The target is a sugar ABC transporter permease from Cyanobacteriota.

Target sequence: MTDDYTIQFTFAVDDPELDDDRRLKIASKLLRELRDSDEVEKADRAEDLNPEAGSKPGFATLIGVLTAQVSIKNIKTFLAFLGDRLGDKPIELTVKVGDKEVSIKAKSRQELLESEKIAKDLLAAMGGDNG

Starting nanobody, numbered sequentially along the chain: EVQLVESGGGLVQPGGSLTLSCAASGFTVRSNYMAWYRQAPGKKRELVAYITITGSTNYMDSVKGRFTISRDNAKNSVYLQMNSLRAEDTAVYYCAKLGDIVISGSNNPADYWGQGTLVTVSS

In silico complex, binder last:
Amino acid sequence: MTDDYTIQFTFAVDDPELDDDRRLKIASKLLRELRDSDEVEKADRAEDLNPEAGSKPGFATLIGVLTAQVSIKNIKTFLAFLGDRLGDKPIELTVKVGDKEVSIKAKSRQELLESEKIAKDLLAAMGGDNG
Amino acid sequence: EVQLVESGGGLVQPGGSLTLSCAASGFTVRSNYMAWYRQAPGKKRELVAYITITGSTNYMDSVKGRFTISRDNAKNSVYLQMNSLRAEDTAVYYCAKLGDIVISGSNNPADYWGQGTLVTVSS
């Protein structure tokens, strides 16, 4: 049961010095690498999954934001991959399990790797509900 | 030192609109999760809305579609646009800096609070 469960991660580099073109380049390279990875079940641009997000007043654009579906067993490897590619750049990471979302500001590679525990604790809390 | 200063509260009729502002100092709004809370007389303080570093927003159910949180990184400020105001929106509204972890649908604890600004919705 738990081995089949995937967690959705939504993430982007939080660097205010990056313009949209650089955000897109980083995201495009990272997306190709994630799709080539055996550890990620599915990866997409967030804007492709929510095409109306940038077209509605008051909604944030999703430029440079990616999603990944990652099985429980691969979470640590996935987070290590992000840390290796992004270094100590600040990263916002949103973890969705069921109807709950946890947003984490990871300011370093170490903090990004520590988010594994948060994701697994959230899953454990939701797993009681899922059986 | 961290300071959060709210403004823009006042008396408004039902159905009206009001914009709250929050000027931050001692930290950068751009790099932090920011939120608005409110506390009505006799009620617990409740999270109204938050905005993440990437600009994603989350709202309590009773204000969705009526309230909009936003920020202006150049002014180091956060805003709450309140439309279609109702009597139950009467409360002291607080700007807050949240910690490094926020959970949707939860009353996330804040690291810092402003002094609050009173919004009264009355006929």

All structures and effects described here come from computation, and none has been measured in an experiment.

The first step makes the substitution I53L in the binder's CDR2. The starting design, which serves as the reference, has no reliable placement on the target, so Ile53 has no assignable contacts. I'd call I53L neutral for predicted binding. Moving the side chain's branch point leaves the placement unresolved, and the reference stands.

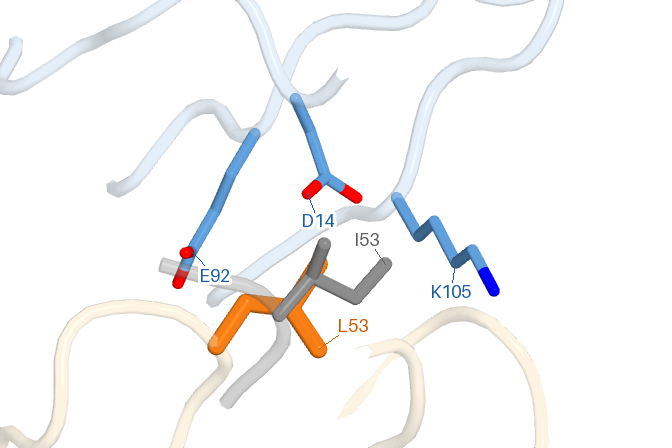
I53L beside target Asp14, Glu92 and Lys105, with the old side chain gray, the new one orange and target residues blue. Throughout, dashed lines are the polar contacts of just the one model drawn; the description keeps to bonds found in a majority of the models.

Next, V102W replaces a CDR3 valine, whose partners are likewise unknown, with tryptophan. Should it be adopted, the target is expected to be held more weakly, so valine stays. No dependable complex emerges to show whether the added bulk is responsible.

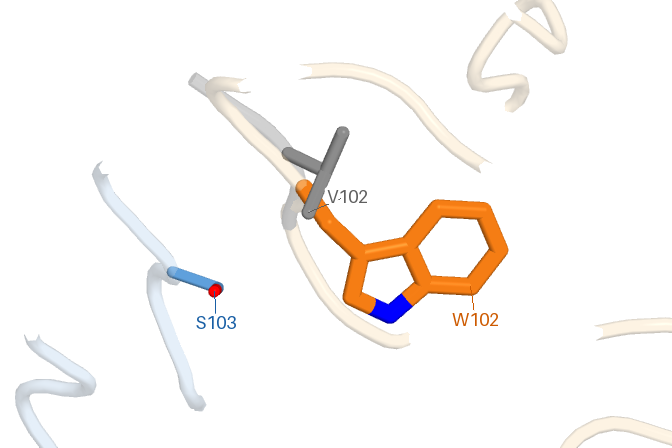
V102W beside target Ser103.

S31Q/N32W enlarges two adjacent polar residues in CDR1, neither with established contacts. Introducing the pair lowers the binder's predicted affinity, and it is set aside. The binding geometry remains uncertain, and the loss cannot be assigned to either substitution.

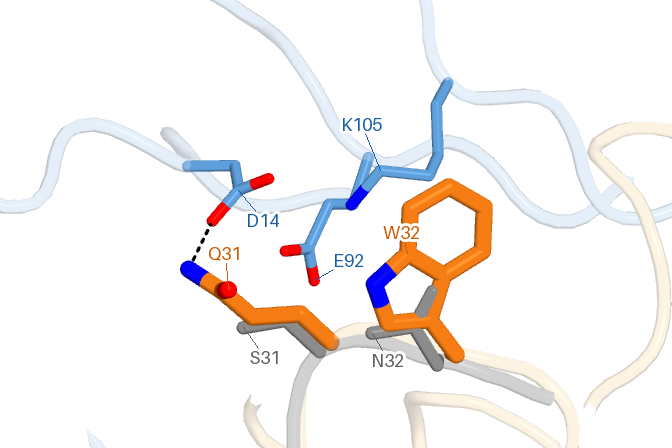
S31Q/N32W near target Asp14, Glu92 and Lys105, with the old binder superimposed on the new pose.

Y33R/I103P exchanges a CDR1 tyrosine for arginine and a CDR3 isoleucine for proline, again with no known contacts to compare. The pair is a loser for predicted binding. Removing an aromatic ring or constraining the loop could each be costly, but without a credible complex both explanations are conjecture.

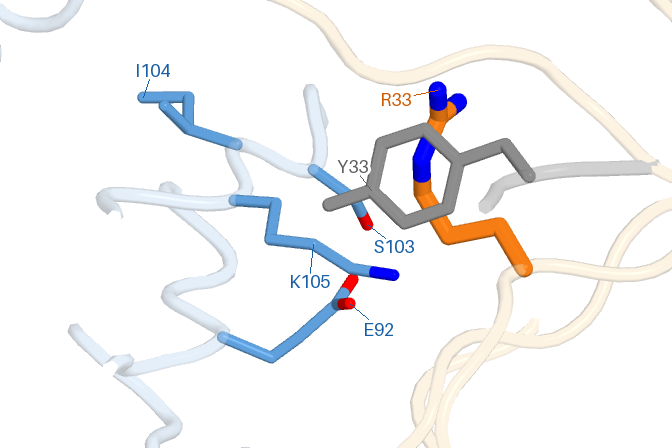
Y33R with target Glu92, Ser103, Ile104 and Lys105.

Y33L changes that tyrosine alone, keeping a hydrophobic side chain while removing the ring and hydroxyl. With leucine here, the modelled hold on the target weakens. The binder is still not reliably placed, but the result suggests that hydrophobicity alone cannot replace its Tyr33.

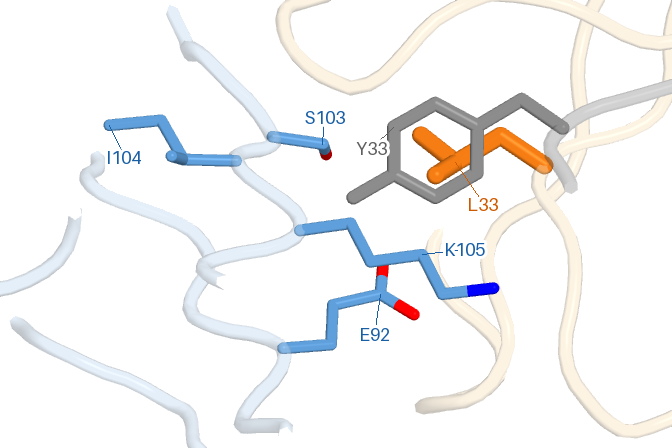
Y33L with target Glu92, Ser103, Ile104 and Lys105.

S104Y puts a large aromatic residue in place of a CDR3 serine with no defined partner. The substitution reduces computed affinity. No trustworthy contacts explain why, and the starting design remains the reference.

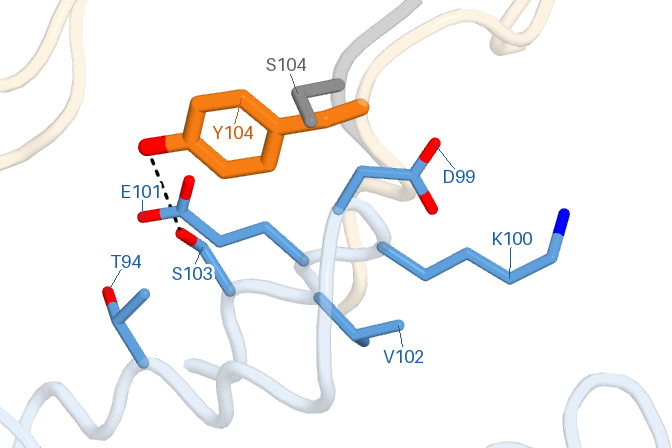
S104Y near target Thr94 and the stretch from Asp99 to Ser103.

I53L/S104K revisits two of these positions, combining leucine in CDR2 with lysine in CDR3. I'd call the pair a winner for predicted binding, and it becomes the reference. The binder now adopts a well-defined position. Its Leu53 rests against target Asp14, Glu92 and Lys105, with a backbone hydrogen bond to Glu92. Its Lys104 lies against target Glu101, and their backbones share a hydrogen bond.

Because I53L alone was neutral, the lysine appears to make the difference, although it may need the leucine alongside it. A flexible, positive side chain plausibly suits this acidic part of the target better than serine or tyrosine does.

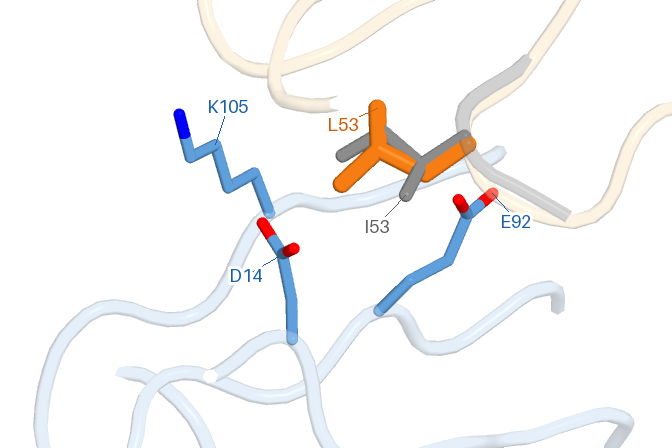
I53L among target Asp14, Glu92 and Lys105, with the old binder superimposed on the new pose.

T54N alters a CDR2 threonine that sits against target Val65 and Glu92 and hydrogen-bonds to Glu92 through its backbone. With asparagine in place, the target is predicted to be held more tightly, and the substitution is carried forward. Asn54 keeps the backbone bond but gives up the packing, so the contacts do not explain the gain. Asparagine tolerates turn conformations that β-branched threonine disfavors, which may ease the loop into position.

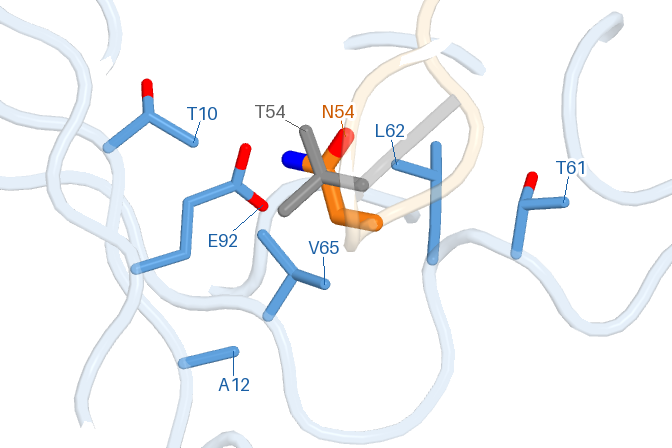
T54N with target Val65, Glu92 and nearby residues.

N58R lengthens a CDR2 residue that makes no persistent contact with the target and gives it a positive charge. Introducing it raises predicted affinity, and it joins the reference. Arg58 forms a salt bridge with target Glu101. The likely advantage is reach combined with complementary charge, so that both CDR2 and CDR3 now engage the same glutamate.

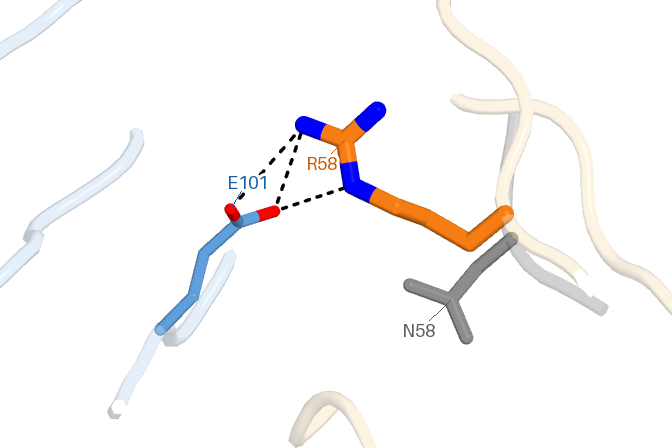
N58R and target Glu101.

K104N shortens and neutralizes the binder's lysine, which lies along target Glu101 and pairs with its backbone. This substitution is a heavy loser for predicted binding, and lysine is retained. Asn104 preserves both the backbone hydrogen bond and the packing, so those contacts cannot account for so large a drop. Lost attraction to target Asp99 and Glu101 is a reasonable inference, even though Lys104 shows no salt bridge. It also fits the poorer showing of uncharged serine and tyrosine here.

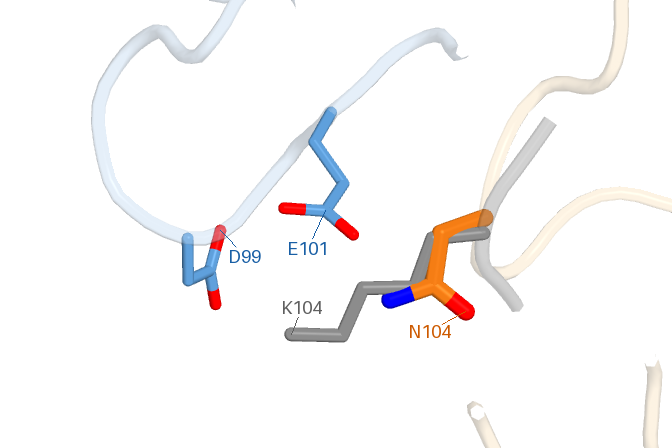
K104N near target Asp99 and Glu101.

G99P/I101T changes two CDR3 residues. Gly99 has no lasting target contact, while Ile101 only grazes target Val102, Ser103, Ile104 and Ile118. Should both be adopted, a weaker hold is expected, so the reference is unchanged. Pro99 gains no partner, and Thr101 keeps the light contacts except that with Ile118. Proline may restrict a backbone that needs glycine's freedom, but this step cannot separate the two effects.

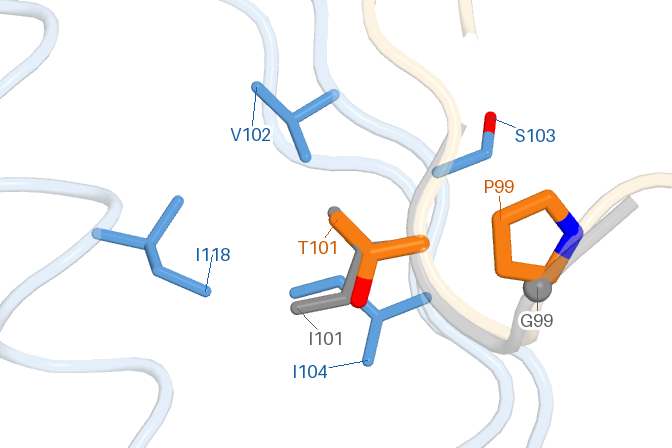
G99P/I101T with target Val102, Ser103, Ile104 and Ile118.

T52L replaces a CDR2 threonine that lightly touches target Glu92 and Ser103. Leucine increases the binder's computed affinity and is kept. Leu52 brushes the same residues and also reaches target Thr94. Its longer nonpolar side chain may cover the face of these strands better, though such faint contacts make the explanation tentative.

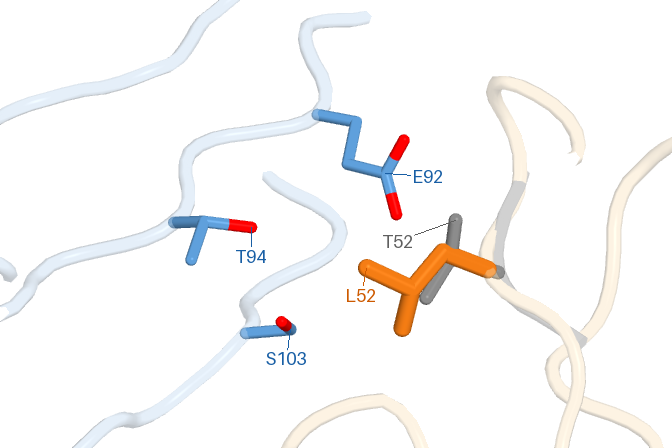
T52L near target Glu92, Thr94 and Ser103.

I101T now appears alone, replacing the isoleucine that skims target Val102, Ser103, Ile104 and Ile118. I'd call it neutral for modelled binding, and the reference keeps isoleucine. Thr101 settles against target Ile104, while the binder's Tyr33 loses its packing against target Lys105, so a gain and a loss may cancel. The result points to proline as the likelier cause of the loss with G99P/I101T, although the reference has since acquired Leu52.

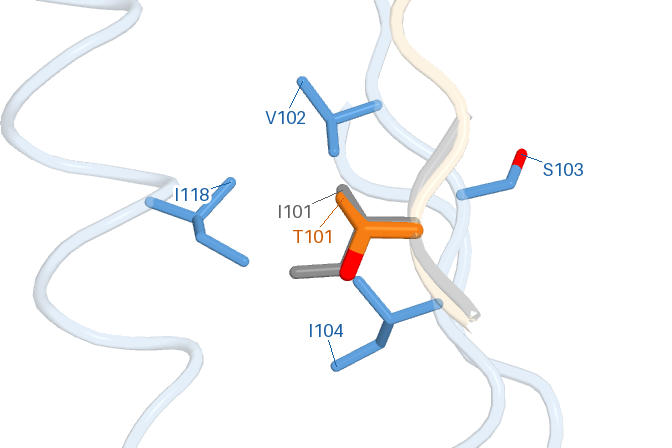
I101T with target Val102, Ser103, Ile104 and Ile118.

Y33S keeps a hydroxyl at this CDR1 position but removes the ring. In the reference, Tyr33 lies across target Glu92, Ser103, Ile104 and Lys105, hydrogen-bonding to Glu92 and to the backbones of Ile104 and Lys105. With serine, the target is predicted to be held far more weakly, and tyrosine stays. The binder no longer has a reliable placement at all. Tyrosine probably anchors the interface by combining a broad ring with a hydroxyl at its tip, which serine, leucine and arginine cannot reproduce.

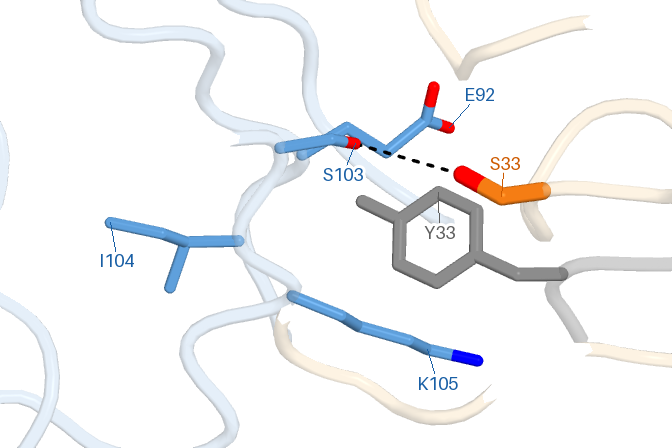
Y33S with target Glu92, Ser103, Ile104 and Lys105.

N32M substitutes methionine for a CDR1 asparagine in glancing contact with target Lys105. Introducing it leaves predicted affinity about where it was, and it is not adopted. Met32 makes the same marginal contact, which suggests that neither side chain contributes much to recognition.

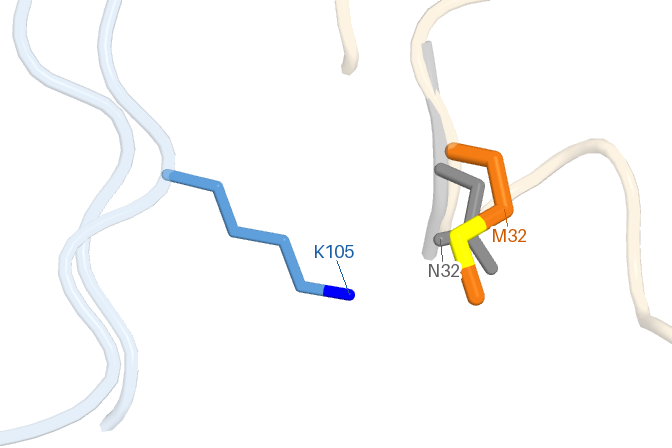
N32M beside target Lys105.

The best design overall carries T52L/I53L/T54N/N58R/S104K. It is predicted to bind far better than the starting nanobody, and its interface is modelled with confidence.

Final sequence: EVQLVESGGGLVQPGGSLTLSCAASGFTVRSNYMAWYRQAPGKKRELVAYILLNGSTRYMDSVKGRFTISRDNAKNSVYLQMNSLRAEDTAVYYCAKLGDIVIKGSNNPADYWGQGTLVTVSS

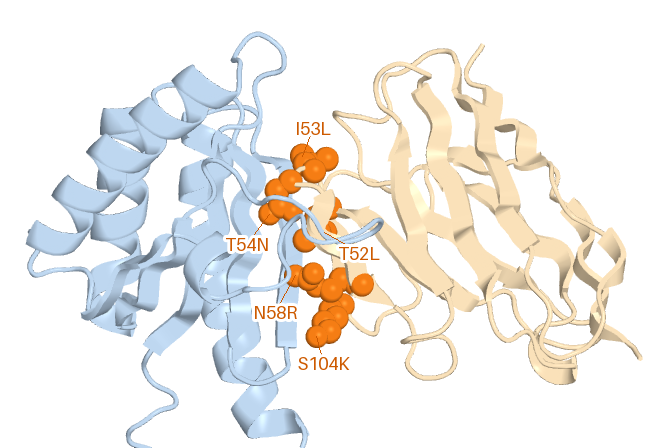
The whole final complex, with the target pale blue, the binder pale orange and side chains that differ from the start as orange spheres.

The predictions favor a binder that pairs its CDR3 with the target strand from Glu101 to Lys105. Binder Asp100, Val102 and Lys104 form backbone hydrogen bonds with target Lys105, Ser103 and Glu101, respectively. Tyrosine at binder position 33 links this strand to target Glu92, which CDR2 also engages, doing best with leucines at 52 and 53 and asparagine at 54. Long, positive side chains are favored at binder positions 58 and 104, near target Glu101. Salt bridges from binder Arg30 to target Asp14 and from binder Asp100 to target Lys107 add to the interface, though no step tests them.

Binder positions 32 and 101 tolerate methionine and threonine, respectively, without benefit. The predictions argue against tryptophan at 102 and, less certainly, against prolines in CDR3, which appear only in paired substitutions. Above all, they disfavor giving up the binder's tyrosine at 33 or its lysine at 104.